Target, an acylphosphatase from a Candidatus Woesearchaeota archaeon: MITAQIIINGLVQGVSFRYYTKKTALSLGLTGFVKNLKDGSVEIVVRGNKDNINKLINWCKKGSEQAKVENVKIKEINLIEKFNLFEIRY

Starting design, a 93-residue minibinder: DDDEDDSPERRELRRKLRRIFKMQVRRYFALRAEIAAMRARGEGDSEDALFAAQERLQEAKDIILIIAEVFSEGASARKLRAAYEDVQRMRAQ

In silico complex, binder last:
């Protein structure tokens, strides 16, 4: 079980990216959150099985249908916060 | 279909979710109009205000999508309850 931060750059806000991130993460048994950042990027903090986190990362490279993903940066992190669910933060 | 609409809990959850759906649709269109007005004015509205309005719009849209999905799949009382609780957590933010 690991925790990762994923930063997605591109045309990724206002295109339901977070909605489909949540659906994908829940289907993979992952916890954490996804939020829009003021600089136009999307941030995911995700905890769970490493293989399933990699599946989420692969999905992020394409994103939602209207998204245009330009860059995905991944960093394994240590976080004290525990997540019971995967939530969209607004 | 009588067989799919037989549980009192399922019927109550559908009523609650339908009321929320209607409210969020009104909210969505009101926020779309607000954002369009902000963009038309341009000068005089902060980037923070526009970002916040866009986030409220996206929240309404996400809630609408959650409800539409569980209705379109003919969800059980259990799935409807999970969707209702999810929507209530989102609205509480």

The target site combines a helix carrying Arg18, Tyr19, Lys22 and Lys23, a strand carrying Asn36 and Leu37, and loops that include Lys38 and the C-terminal Tyr90. The binder faces it with its second and third helices. All structures and outcomes here are computed from models of the interface, and none is measured. Each mutant is built on the incumbent, the best design so far, and compared with it.

## Mutant 1

Is E55I/M90Y predicted to be a stronger binder? No, a far weaker one. In the starting design, binder Glu55 on the second helix forms a salt bridge with target Arg18 and a hydrogen bond with target Asn36, while binder Met90 on the third helix rests against target Tyr90. Isoleucine can make neither polar contact, but the mutant has no reliable pose, and either substitution could be responsible.

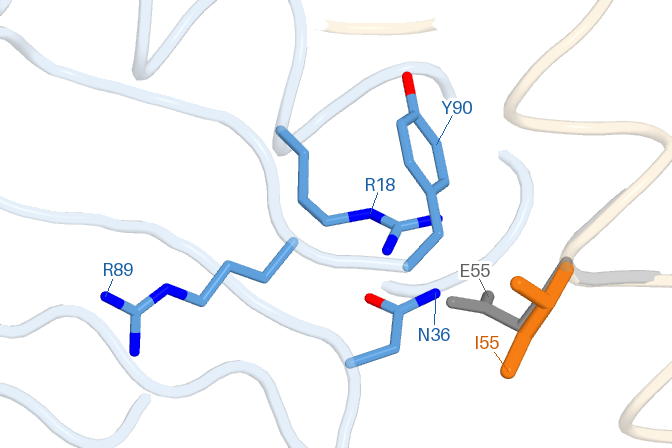
E55I laid onto the earlier pose, with the old side chain gray, the new one orange, and target Arg18, Asn36, Arg89 and Tyr90 blue. Throughout, dashed lines are the polar contacts of just the one model drawn; the text follows the consensus of the predictions, so the two can differ.

## Mutant 2

Does M90F improve, impair or maintain modelled binding? It impairs it severely. Phenylalanine still lies against target Tyr90, but the binder's terminal Gln93 loses its hydrogen bond to the backbone of target Ile88. A rigid ring may fit here less easily than flexible methionine, displacing the binder's tail.

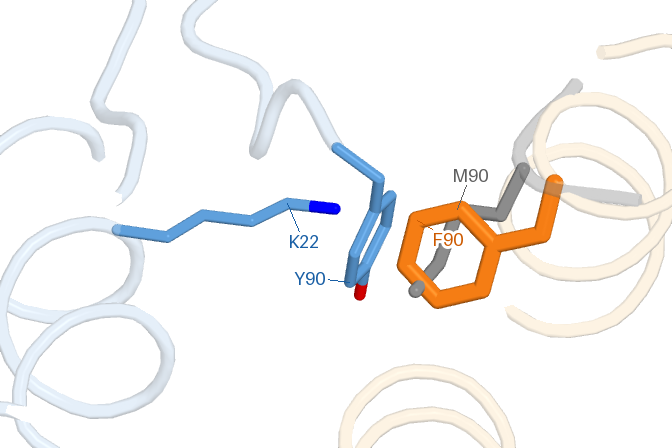
M90F with target Lys22 and Tyr90.

## Mutant 3

Would E55D/E69K make the binder better? Probably not; the prediction is much worse, with no dependable pose. Aspartate shortens the side chain that reaches target Arg18 and Asn36. Binder Glu69, farther along the second helix, hydrogen-bonds to target Tyr19 and pairs with target Lys23, which a lysine would tend to repel. Either change could do the damage.

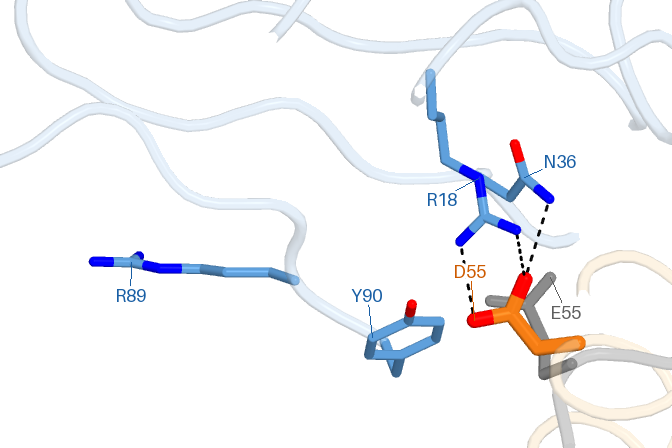
E55D with target Arg18, Asn36, Arg89 and Tyr90.

## Mutant 4

Should L65I/I66T go into an affinity-maturation round? No; it is predicted to undermine binding. Position 65 still packs against target Tyr19 and position 66 still grazes it, but binder Met90 loses contact with target Tyr90. Both new residues branch at the beta carbon, and small packing changes in the second helix may carry through to the third.

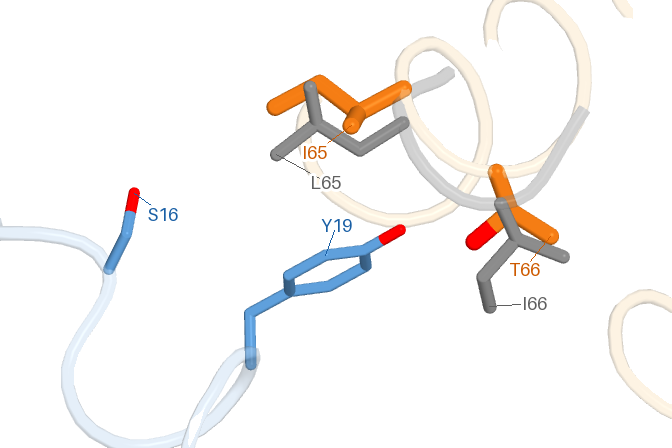
L65I/I66T with target Ser16 and Tyr19.

## Mutant 5

Is K61R expected to bind better or worse than the incumbent? Neither; it is about the same. Binder Lys61, on the second helix, only brushes target Ser16, and arginine brushes target Gly14 and Ser16. The charge is preserved and no firm contact is added, so the starting design remains the incumbent.

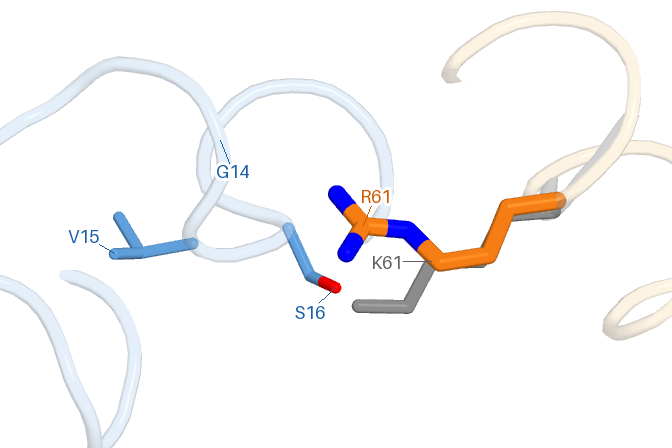
K61R with target Gly14, Val15 and Ser16.

## Mutant 6

Does E59D weaken or strengthen the predicted association? It weakens it sharply, and the model no longer settles on a pose. Binder Glu59, midway along the second helix, lies against target Tyr90. Aspartate keeps the charge but is a methylene shorter, which suggests that this contact needs length. Its poorer fit to a helix may also matter.

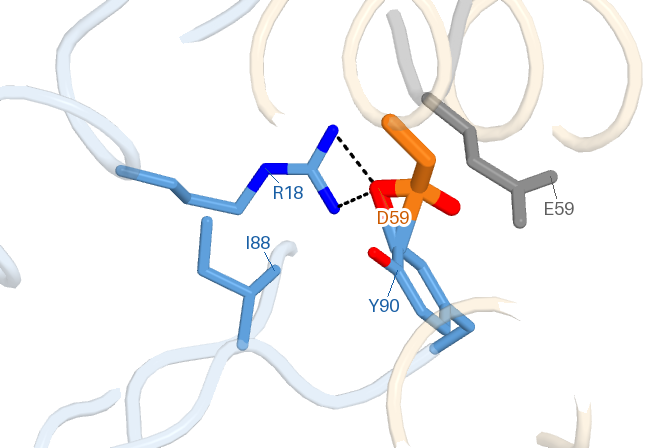
E59D with target Arg18, Ile88 and Tyr90.

## Mutant 7

Is A68K a stronger binder in the model? Yes, and it becomes the incumbent. Neither alanine nor lysine at this second-helix position makes a lasting contact with the target, so the contacts do not explain the gain.

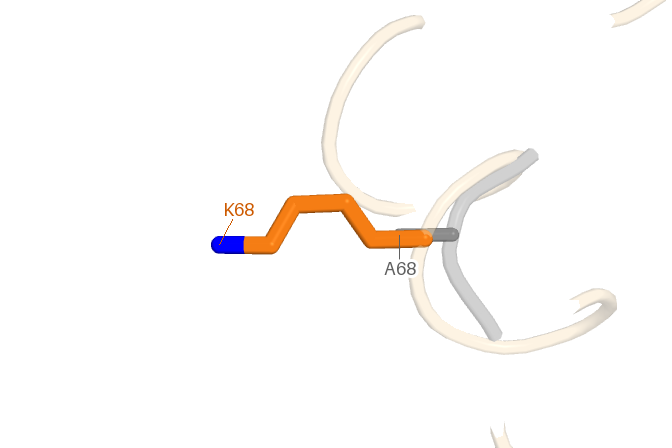
A68K, with no target residue close enough to be drawn.

## Mutant 8

What should E59W/K61L do to binding? It is predicted to maintain it. Tryptophan takes over glutamate's packing against target Tyr90, while leucine skims target Ser16, much as lysine skims Gly14 and Ser16. Unless the effects cancel, neither position needs its charge. The pair is not kept.

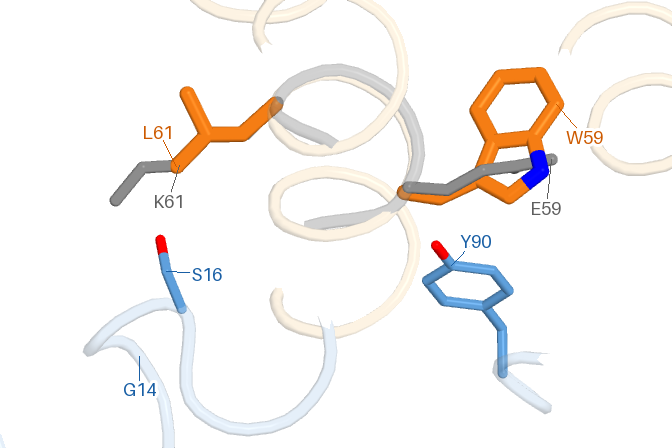
E59W/K61L with target Gly14, Ser16 and Tyr90.

## Mutant 9

Would L65F/E69D be an improvement? Probably not; it looks far worse in the model. Phenylalanine packs against target Tyr19 as leucine does, and aspartate retains the hydrogen bond to that tyrosine and the salt bridge with target Lys23. The contacts therefore leave the drop unexplained, though a larger ring or a shorter acid could strain the fit.

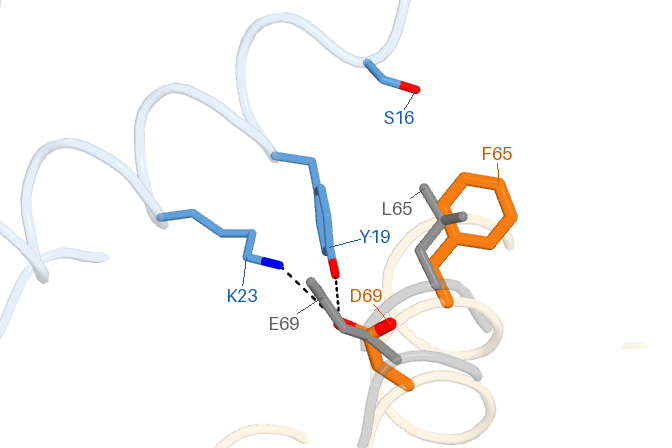
L65F/E69D with target Ser16, Tyr19 and Lys23.

## Mutant 10

Does E55G belong in a maturation round? No; predicted binding falls steeply, and the pose becomes uncertain. Glycine removes the salt bridge with target Arg18, the hydrogen bond to target Asn36 and the packing against Asn36 and Tyr90, and it may loosen the helix. This lone substitution shows that the model depends on binder Glu55, which could also account for mutants 1 and 3.

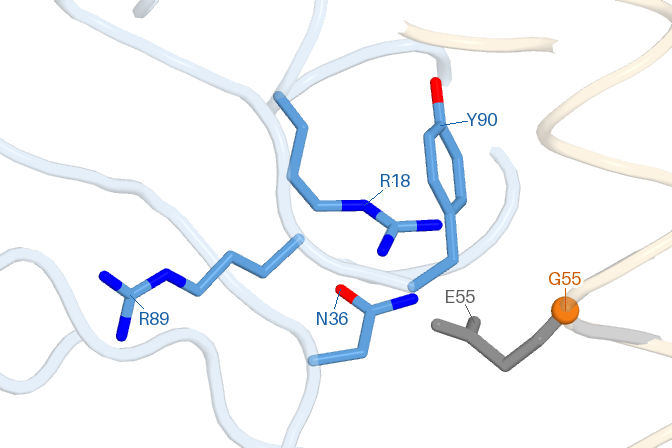
E55G laid onto the earlier pose, with target Arg18, Asn36, Arg89 and Tyr90.

## Mutant 11

Does D45V/E59Q bind better or worse than the incumbent? Better, by prediction, and both substitutions join A68K. Binder position 45 lies in a loop and has no persistent target contact with either residue. Glutamine at 59 preserves glutamate's length and its packing against target Tyr90. Shedding negative charge may help, but the contacts are unchanged and the credit cannot be divided.

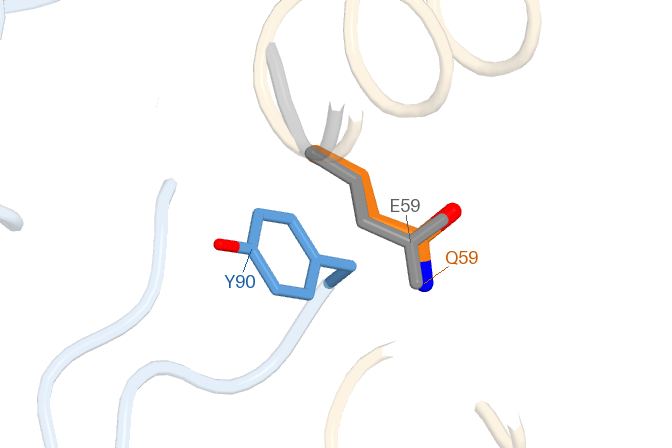
E59Q with target Tyr90.

## Mutant 12

Does Q58D/S72A weaken or strengthen the modelled association? It strengthens it, and the pair is carried forward. Binder Gln58, on the second helix, makes only glancing contact with target Gly14, Ser16, Arg18 and Tyr90. Aspartate forms a salt bridge with Arg18, joining binder Glu55 at that positive charge. This is a plausible source of the gain, although alanine at 72, which has no stable target contact, may help by favoring the helix.

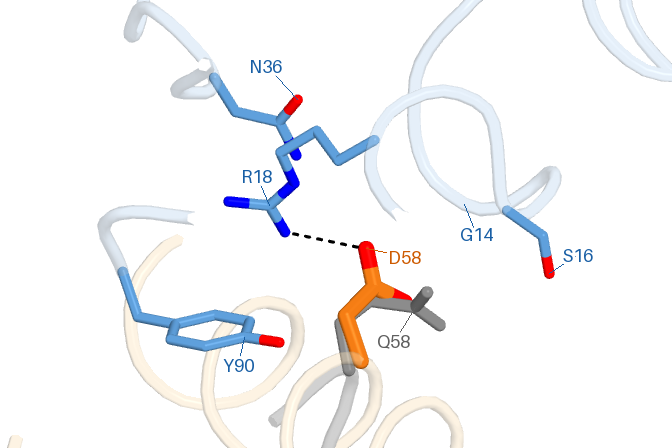
Q58D with target Gly14, Ser16, Arg18, Asn36 and Tyr90.

## Mutant 13

Is L65H/I66L predicted to bind more strongly? No, about as well, and the incumbent stays. Histidine keeps the packing against target Tyr19 and also packs against and hydrogen-bonds to target Tyr20, while position 66 still only grazes Tyr19. Binder Glu69 gains packing on that same Tyr19, but binder Arg89 loses a salt bridge with target Glu87. The gains and the loss may offset each other.

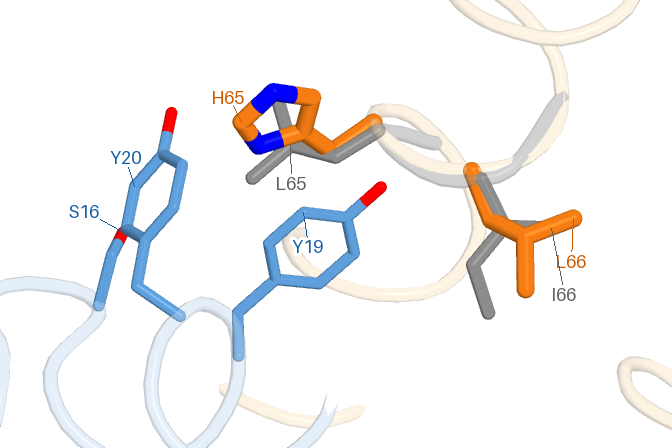
L65H/I66L with target Ser16, Tyr19 and Tyr20.

## Mutant 14

Is Q59E/L65W expected to improve, impair or maintain binding? It is expected to impair it greatly. Position 59 still meets target Tyr90 and position 65 still meets target Tyr19, so no lost contact explains the result. Glutamate at 59 served in earlier incumbents, which casts suspicion on the bulky tryptophan, but the restored charge may share the cost.

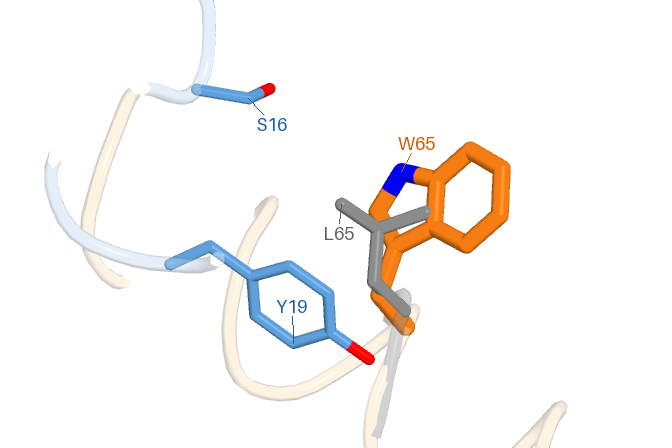
L65W with target Ser16 and Tyr19.

## Mutant 15

Would L65I/I66W give a better binder? Probably not; the prediction is worse. Isoleucine stays against target Tyr19, and tryptophan turns a marginal contact into packing against target Tyr19 and Lys22. However, binder Met90 leaves target Tyr90, and binder Gln93 loses its hydrogen bonds to the backbone of target Ile88 and Tyr90. Mutant 4 shares both L65I and the Met90 loss, which implicates the isoleucine without proving it responsible.

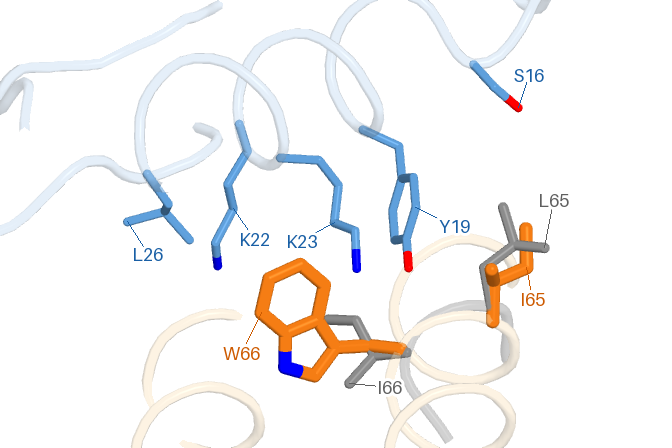
L65I/I66W with target Ser16, Tyr19, Lys22, Lys23 and Leu26.

## Mutant 16

Should E55H/L65N advance to affinity maturation? No; computed binding is far poorer, with no trustworthy pose. Histidine removes the negative charge that pairs with target Arg18 beside Asn36, and asparagine offers target Tyr19 less nonpolar surface than leucine. Given mutant 10, losing binder Glu55 may be enough, so little can be concluded about asparagine.

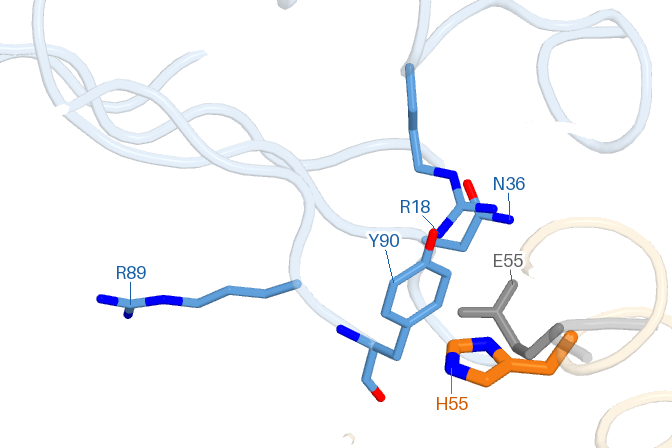
E55H with target Arg18, Asn36, Arg89 and Tyr90.

## Mutant 17

Does D62S bind better or worse in the model? Much worse. Binder Asp62, on the second helix, packs against target Tyr19 and Tyr90 and hydrogen-bonds to the latter. Serine makes only faint contact with target Tyr19, Ile88 and Tyr90. Its hydroxyl is probably too short to replace the carboxylate between the tyrosines.

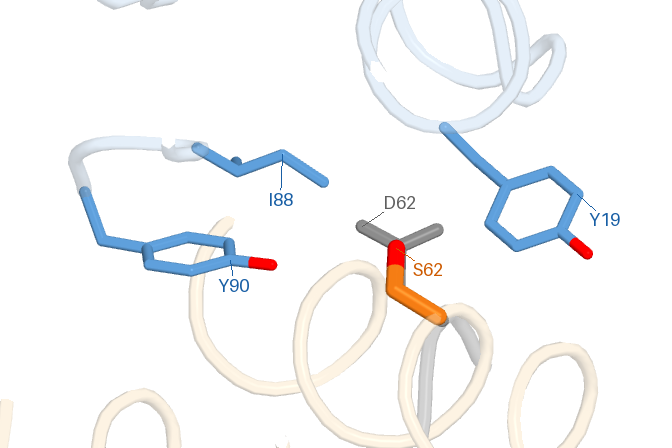
D62S with target Tyr19, Ile88 and Tyr90.

## Mutant 18

Does Q59R/G74N weaken or strengthen the predicted association? It does neither, and is not kept. Arginine packs against target Tyr90 as glutamine does, while binder position 74, in a loop, has no steady partner on the target before or after. Position 59 again appears to accept a side chain of different charge, provided it is long enough.

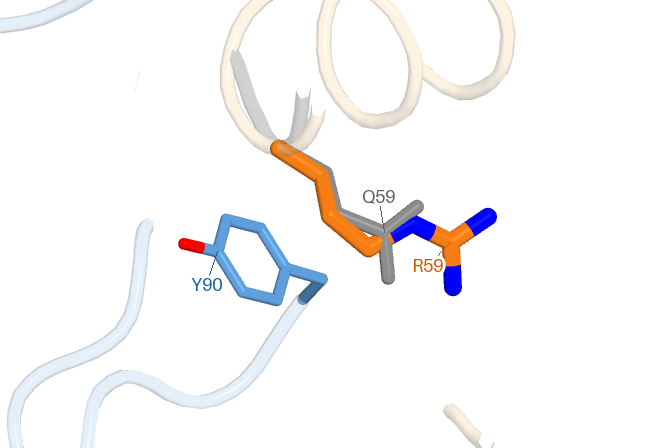
Q59R with target Tyr90.

## What the predictions favor

The best design is mutant 12, which carries D45V/Q58D/E59Q/A68K/S72A. It has a confidently modelled interface and is predicted to bind far better than the start.

Final sequence: DDDEDDSPERRELRRKLRRIFKMQVRRYFALRAEIAAMRARGEGVSEDALFAAQERLDQAKDIILIIKEVFAEGASARKLRAAYEDVQRMRAQ

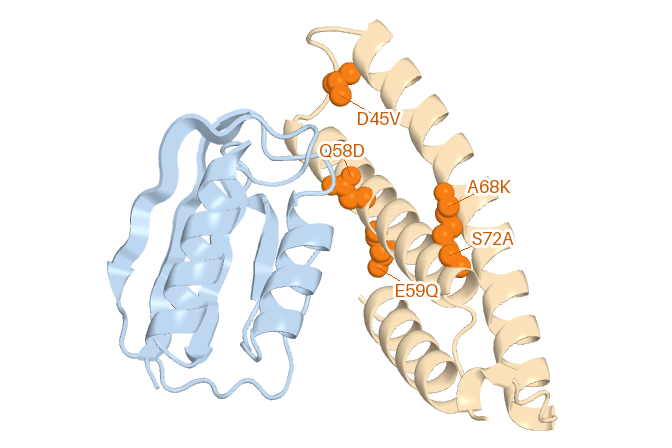
The final complex, with the target pale blue, the binder pale orange, and side chains that differ from the start as orange spheres.

The predictions favor acidic side chains facing this target's positive charges. Binder Glu55 and Asp58 pair with target Arg18, and Glu55 also hydrogen-bonds to target Asn36. Binder Glu69 engages target Tyr19 and Lys23, though it is never changed alone. Binder Asp48, Asp86 and Arg89 pair with target Lys38, Lys22 and Glu87, respectively, and binder Phe51 covers target Asn36, Leu37 and Lys38; these positions are untested.

Around the target's tyrosines, size and shape appear to matter. Target Tyr90 is best served by aspartate at binder position 62, flexible methionine at 90 and a side chain longer than aspartate at 59, with binder Gln93 holding the nearby target backbone. Target Tyr19 suits leucine at binder position 65, or histidine when accompanied by Leu66. Binder Lys61, which hydrogen-bonds to target Ser16 in the final model, seems more tolerant, and Lys68 helps for reasons the contacts do not reveal.

The predictions argue against replacing binder Glu55, shortening positions 59 or 62, and putting phenylalanine at 90. With less certainty, since each comes paired with another substitution, they also disfavor isoleucine or a large aromatic ring at 65 and a shorter or positive side chain at 69.